# Mutating a minibinder against an ArsR family transcriptional regulator

The target is an ArsR family transcriptional regulator from Alphaproteobacteria.

Target sequence: MDEPLLTDEQAQELAEVFRMLGDPNRLRIALACLGNPRCVGDVAERVGLSHALVSHHLRVLKAARFLTARKRGKQVFYVASDDRVRCVIRDMVGHVAEPGSGEPMSAIEVEEEGSDGQ

Starting binder sequence: SPLIERAQGPFAYVHEMLNVMREAQRENGGRKLTLAQARQAFKEGLLEEAREDGEDDAYRSVERMSDAQIDEALRFFMEDAAFYLEVLAAYAAQ

Predicted structure:
Amino acid sequence: MDEPLLTDEQAQELAEVFRMLGDPNRLRIALACLGNPRCVGDVAERVGLSHALVSHHLRVLKAARFLTARKRGKQVFYVASDDRVRCVIRDMVGHVAEPGSGEPMSAIEVEEEGSDGQ
Amino acid sequence: SPLIERAQGPFAYVHEMLNVMREAQRENGGRKLTLAQARQAFKEGLLEEAREDGEDDAYRSVERMSDAQIDEALRFFMEDAAFYLEVLAAYAAQ
Repeated sequence: MDEPLLTDEQAQELAEVFRMLGDPNRLRIALACLGNPRCVGDVAERVGLSHALVSHHLRVLKAARFLTARKRGKQVFYVASDDRVRCVIRDMVGHVAEPGSGEPMSAIEVEEEGSDGQ
Repeated sequence: SPLIERAQGPFAYVHEMLNVMREAQRENGGRKLTLAQARQAFKEGLLEEAREDGEDDAYRSVERMSDAQIDEALRFFMEDAAFYLEVLAAYAAQ
């Protein structure tokens, strides 16, 4: 049963979410929070960015539900929203960090036949 | 509706901050904001968000930031806002 995995609307929304993650600083900030709850100041120190810029990115990530904010006294800590987001991002980081993990397919030229499916 | 979901979902923060900037423009007689006016409005928006969320350390840090540091964050906000407006325009054209 070869149904599409996404509707057109779902594909558009997912593309928008990936575009929001397509900033290296926003990715570093998200990654800093995936394992441990962190406040704005701790994130800013770890990624080497201003508090204003980090605050902006954290609020974007919170609105996109990659992070959740937890209040403790007069501080707010950011943490990953759920394990699915954490696992996807962690796996993609692992993929990028493993150079040469896949070998190219053999170079074989095959003429296309009609597409009558399986 | 996809537009309502974007304003209430992943673009909710950008949407709210755009409203802060639009209010500042209305208070400016509808005229285009100068960089200094936009910086001030954006900084006030950051401070208010930190106050509402109880982020006291973030509030104090933003208060102390130079104009250049606020402008850096404002530039990234303007990029996120431009993307949000592209999304809204695409849905309005359908």

Every structure and binding outcome here is a computed prediction, with no experimental measurement behind it.

## Trial 1: A12->G

The starting binder is our working design. It has no reliably modelled position on the target, so we cannot assign contacts to its A12, in helix 1. Should A12->G be avoided?

Yes, predicted binding drops, and we keep alanine. The variant cannot be placed reliably either. Glycine may loosen the helix, but no contacts are available to explain the result.

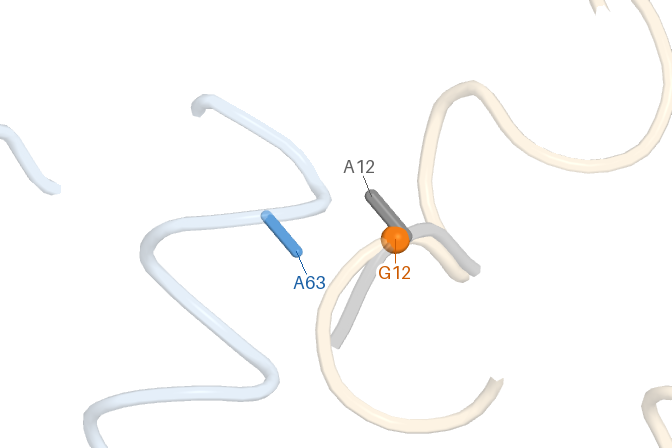
Binder mutation A12->G with target A63, showing the old side chain in gray, the new one in orange and the target residue in blue. Here and below, any dashes link polar atoms that lie close in one sampled model; the text follows the consensus of the predictions, so the two can differ.

## Trial 2: E72->M

Binder E72 lies in helix 4, its partners likewise unknown. If we make E72->M, do we lose affinity?

Yes, computed affinity falls, so glutamate stays. With the binder's placement still uncertain, we cannot say why a hydrophobic side chain fares worse.

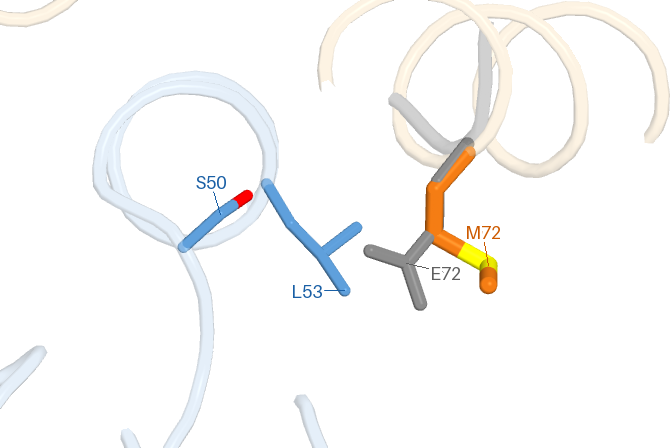
Binder mutation E72->M with target S50 and L53.

## Trial 3: Y13->L

Binder Y13, in helix 1, also has no contacts we can trust. How, does Y13->L change binding?

It erodes predicted binding, and tyrosine stays. Leucine gives up an aromatic ring and a hydroxyl, but neither model is dependable enough to show which matters.

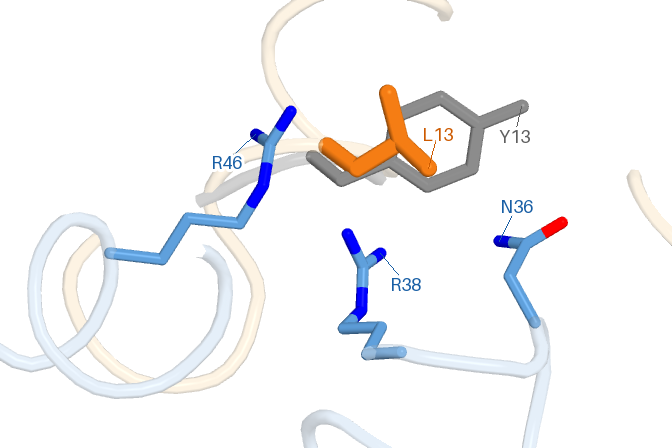
Binder mutation Y13->L, with the old binder laid onto the new pose, beside target N36, R38 and R46.

## Trial 4: P10->R

Binder P10 sits within helix 1, again without assignable contacts. What is the likely effect of P10->R?

A large predicted gain in binding, and this becomes the working design. The binder now takes a well-defined position. Its R10 rests against target E13, forms salt bridges with target E13 and E16, and shares a backbone-to-backbone hydrogen bond with target A64. The mutation probably helps twice, removing a residue that disrupts helices and bringing a positive charge to an acidic patch.

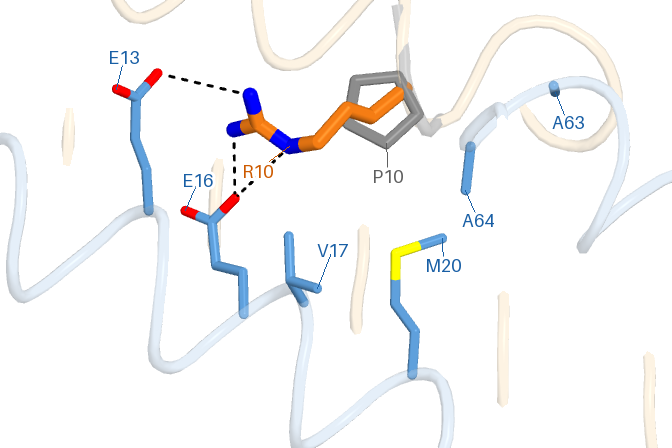
Binder mutation P10->R with target E13, E16, V17, M20, A63 and A64.

## Trial 5: R6->E

One turn earlier in helix 1, binder R6 forms a salt bridge with target E13. What is the effect of R6->E on binding?

Negative, by prediction, so we keep arginine. The glutamate finds no lasting partner. Binder M65 gains contact with target A52, but binder L3, L46 and A58 lose theirs with target E13, A52 and V40, respectively. The acidic patch probably repels the reversed charge.

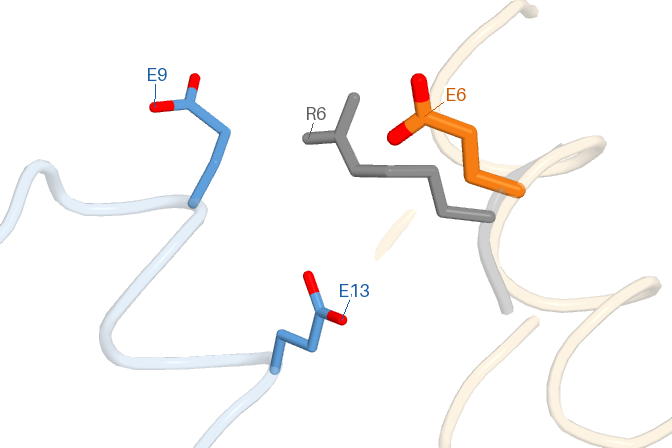
Binder mutation R6->E with target E9 and E13.

## Trial 6: E72->G

In the working design, binder E72 in helix 4 lies against target L53. Is binding better after E72->G, or not?

It is predicted to be far worse, and E72 stays. The binder no longer has a credible placement. Glycine leaves no side chain to meet the leucine and may weaken the helix. Since methionine also fared worse in the starting design, length alone may not be enough here.

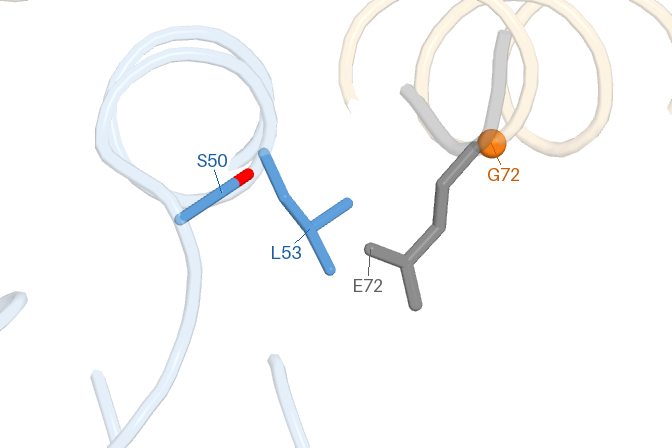
Binder mutation E72->G, with the variant laid onto the earlier design's pose, beside target S50 and L53.

## Trial 7: Y13->E

Binder Y13, in helix 1, now hydrogen-bonds to target H56 and nestles against target H56, R59 and V60. Should Y13->E be avoided?

Yes, predicted binding drops steeply, and we keep tyrosine. No trustworthy complex emerges. Although glutamate could in principle pair with target R59, it probably cannot replace the broad surface of the ring.

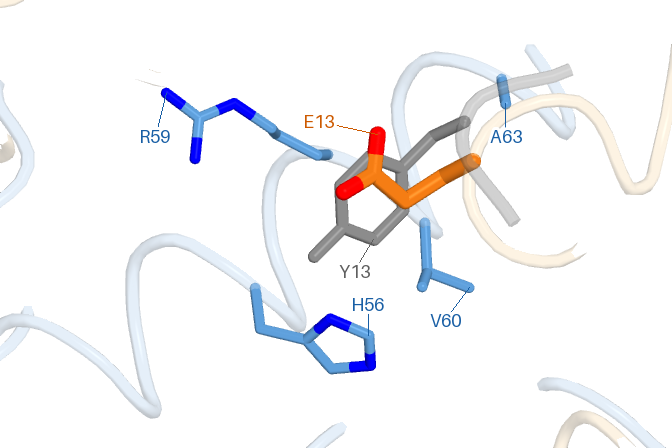
Binder mutation Y13->E with target H56, R59, V60 and A63.

## Trial 8: Y13->Q

Consider binder Y13 again, against target H56, R59 and V60. Glutamine is uncharged and can form hydrogen bonds. If we make Y13->Q, do we lose affinity?

Yes, expected affinity falls sharply, and the working design stands. The binder's position again becomes uncertain. This suggests that glutamate's charge was not the whole problem, and that a flexible polar side chain is a poor substitute for tyrosine.

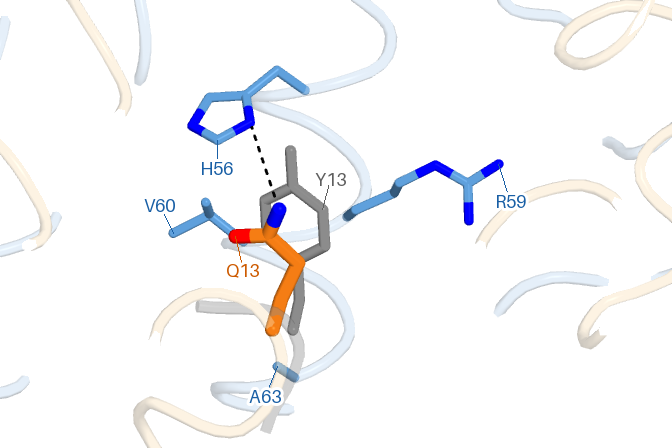
Binder mutation Y13->Q with target H56, R59, V60 and A63.

## Trial 9: E86->M

Binder E86, in helix 4, makes a salt bridge with target R19. Briefly, how does E86->M change binding?

It weakens modelled binding, so E86 remains. Methionine makes no consistent contact with the target. Elsewhere, binder R6 gains a salt bridge with target E9, binder R10 meets target A64 and binder D57 meets target Q75. These additions apparently fail to repay the lost charge pair.

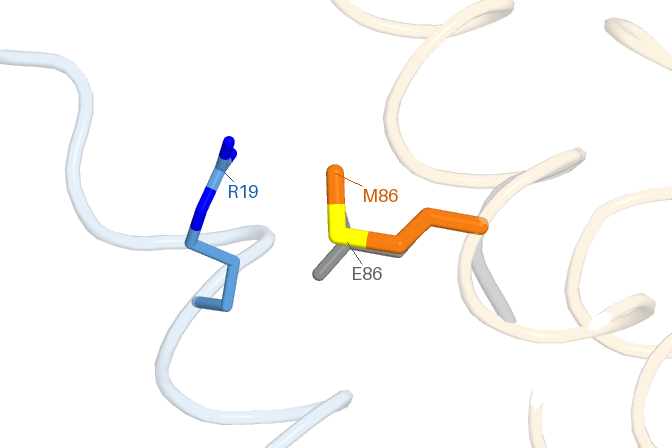
Binder mutation E86->M with target R19.

## Trial 10: F76->A

Binder F76, in helix 4, presses its ring against target L53 and H57. What is the likely effect of F76->A?

A predicted gain in binding, and A76 joins R10 in the working design. Alanine only grazes target L53, H56 and H57, while binder E79 comes near target D23, a like charge. These contacts do not explain the improvement. Perhaps the ring crowded the interface, or alanine steadies the helix.

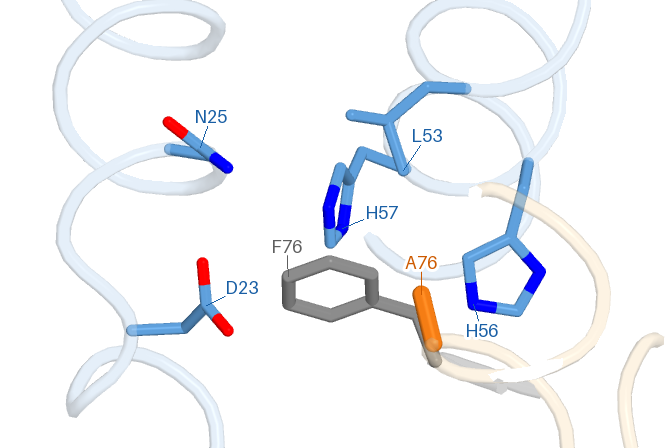
Binder mutation F76->A with target D23, N25, L53, H56 and H57.

## Trial 11: V87->R

Binder V87, in helix 4, touches the acidic target residue E16. What does V87->R do to binding?

Harm, and a great deal of it by prediction, so valine stays. The binder is modelled in a different arrangement, where its R87 forms a salt bridge with target D91. A long, positive side chain may fit badly at the original spot, since target R19 lies just a turn from target E16.

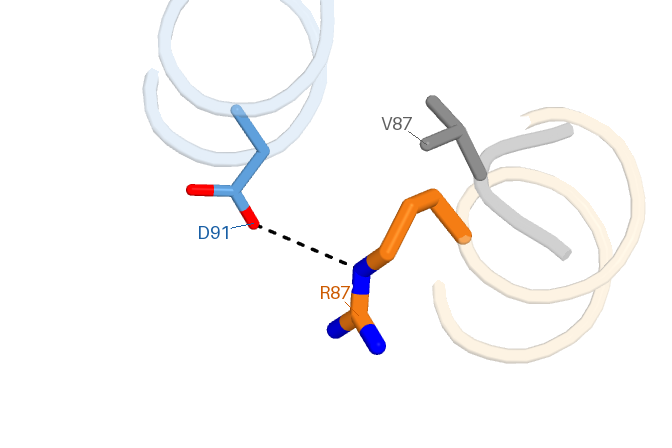
Binder mutation V87->R, with the old binder laid onto the new pose, beside target D91.

## Trial 12: F11->W

Binder F11, in helix 1, leans on target E16 and M20. Is binding better after F11->W, or not?

It is much worse in the prediction, and we retain phenylalanine. The variant has no dependable position from which to read contacts. Tryptophan is also aromatic, but its double ring may be too large for this space.

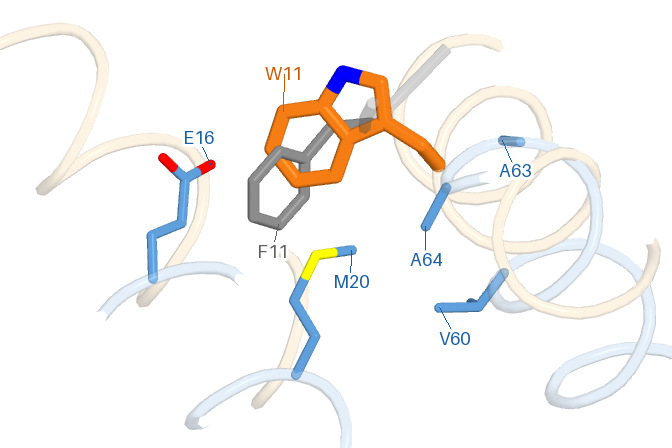
Binder mutation F11->W, with the variant laid onto the earlier design's pose, beside target E16, M20, V60, A63 and A64.

## Trial 13: L3->Y

Near the start of helix 1, binder L3 lies against target E9 and E13. Should L3->Y be avoided?

Yes, computed binding drops a long way, so leucine stays. Tyrosine touches target E9, Q10 and E13, but the binder shifts. Binder F11 leaves target E16, and the hydrogen bonds from binder Y13 to target H56 and from binder Q94 to target Q12 disappear. Making room for the ring seems to cost contacts elsewhere.

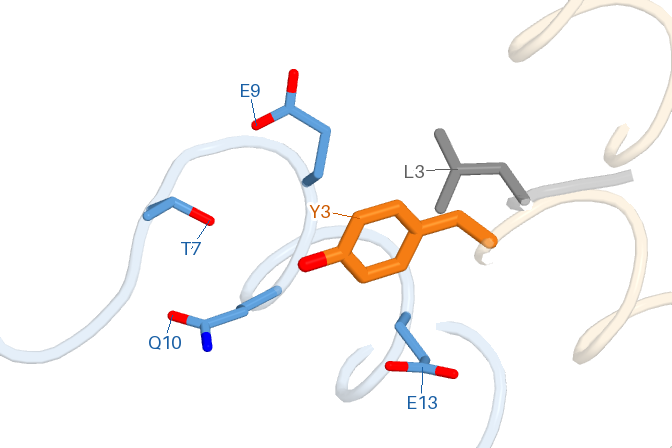
Binder mutation L3->Y with target T7, E9, Q10 and E13.

## Trial 14: R10->Y

Binder R10, in helix 1, pairs with the charges of target E13 and E16, and its backbone hydrogen-bonds to that of target A64. If we make R10->Y, do we lose affinity?

Yes, predicted affinity falls heavily, and arginine stays. As with proline here, the binder cannot be placed with confidence. Simply being rid of proline therefore seems insufficient, and arginine's charge and reach probably matter.

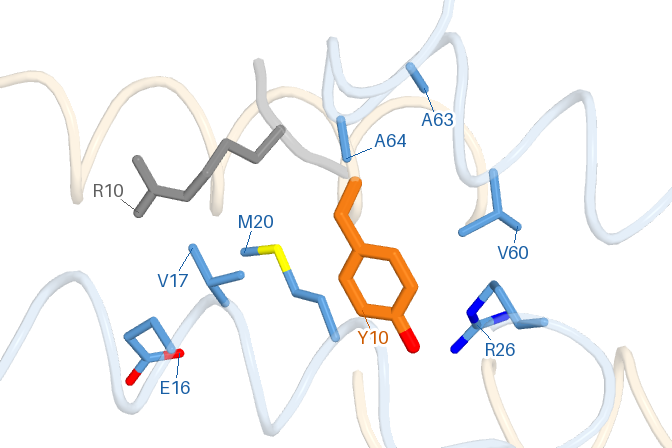
Binder mutation R10->Y with target E16, V17, M20, R26, V60, A63 and A64.

## Trial 15: Y13->F

Binder Y13 sets its ring against target H56, R59 and V60 and hydrogen-bonds to that histidine. Phenylalanine differs only in lacking the hydroxyl. How, in short, does Y13->F change binding?

It severely erodes predicted binding, and tyrosine stays. The complex is again poorly defined, which points to a role for the hydrogen bond. With leucine, glutamate and glutamine also ranking lower, the position appears to need ring and hydroxyl together.

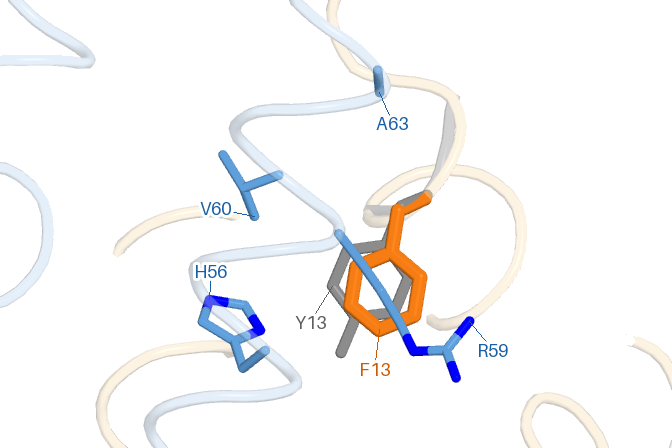
Binder mutation Y13->F with target H56, R59, V60 and A63.

## Trial 16: M65->E

Binder M65, in the loop between helices 3 and 4, only brushes target S50, H51 and A52. What is the likely effect of M65->E?

A gain in modelled binding, and E65 enters the working design. It settles against target S50 and H51, hydrogen-bonds to that histidine, and also bonds to the backbone of target H51 and A52. Binder V62 gains contact with those last two residues as well. They begin a target helix, where exposed backbone NH groups probably welcome a carboxylate.

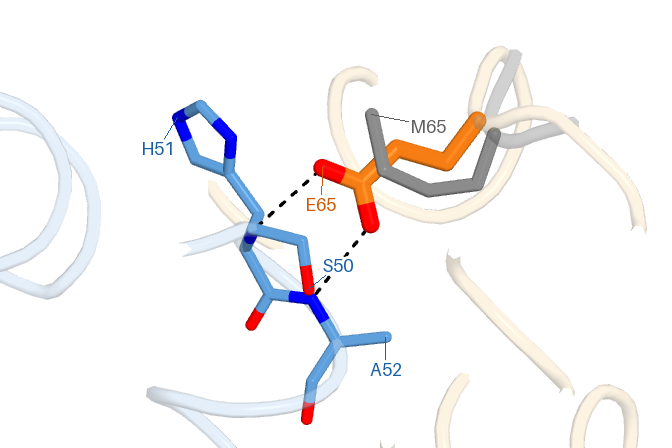
Binder mutation M65->E with target S50, H51 and A52.

## Trial 17: E49->M

Binder E49, in helix 2, rests against target R59, forms a salt bridge with it, and hydrogen-bonds to it through the binder's backbone. What is the effect of E49->M?

Neutral: predicted binding is about the same, and the working design keeps E49. Methionine loses the salt bridge but preserves the packing and the backbone hydrogen bond. Binder D53 and E55 also pair with target R59 in the working design, which may make this charge dispensable.

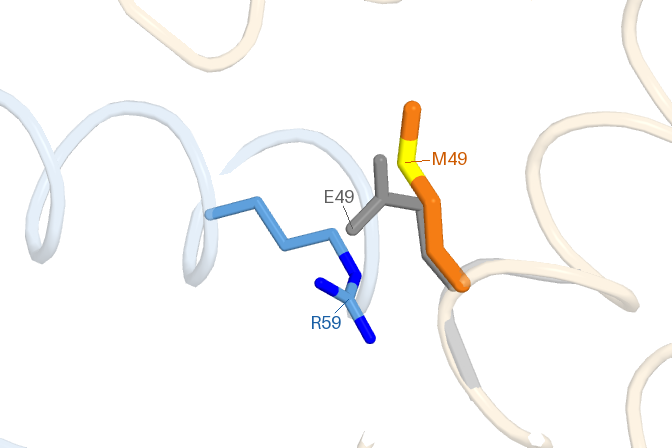
Binder mutation E49->M with target R59.

## The design with P10->R, M65->E and F76->A

The best design of the series carries P10->R, M65->E and F76->A. It is predicted to bind far better than the start, and its interface is modelled with confidence.

Final binder sequence: SPLIERAQGRFAYVHEMLNVMREAQRENGGRKLTLAQARQAFKEGLLEEAREDGEDDAYRSVERESDAQIDEALRAFMEDAAFYLEVLAAYAAQ

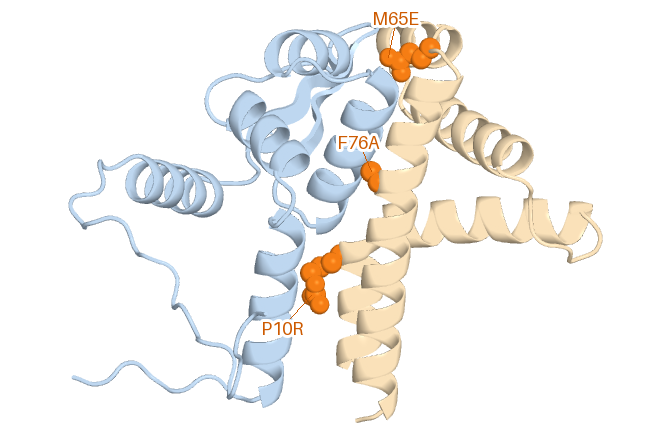
The whole final complex, with the target in pale blue, the binder in pale orange and the side chains that differ from the start as orange spheres.

## What does this target want from a binder?

Along binder helix 1, the predictions favor arginines at positions 6 and 10, facing the acidic patch of target E9, E13 and E16. They favor tyrosine at binder position 13, with its ring against target H56, R59 and V60 and its hydroxyl available to the histidine.

Elsewhere they favor acidic binder residues: E65 at the start of the target helix bearing H51 and A52, E86 opposite target R19, and E72 alongside target L53. Binder D53 and E55 pair with target R59, and binder D80 with target R26, although no trial tests these. Binder position 49 accepts methionine about as well as glutamate.

The predictions also favor restraint in size. On the binder, alanine outranks phenylalanine at 76, and L3, F11 and V87 each far outrank the larger replacement tried. The changes to avoid are those bulkier substitutions, a negative charge at position 6, proline or tyrosine at 10, glycine at helical positions 12 and 72, methionine at 72 or 86, and the loss of tyrosine's ring or hydroxyl at 13.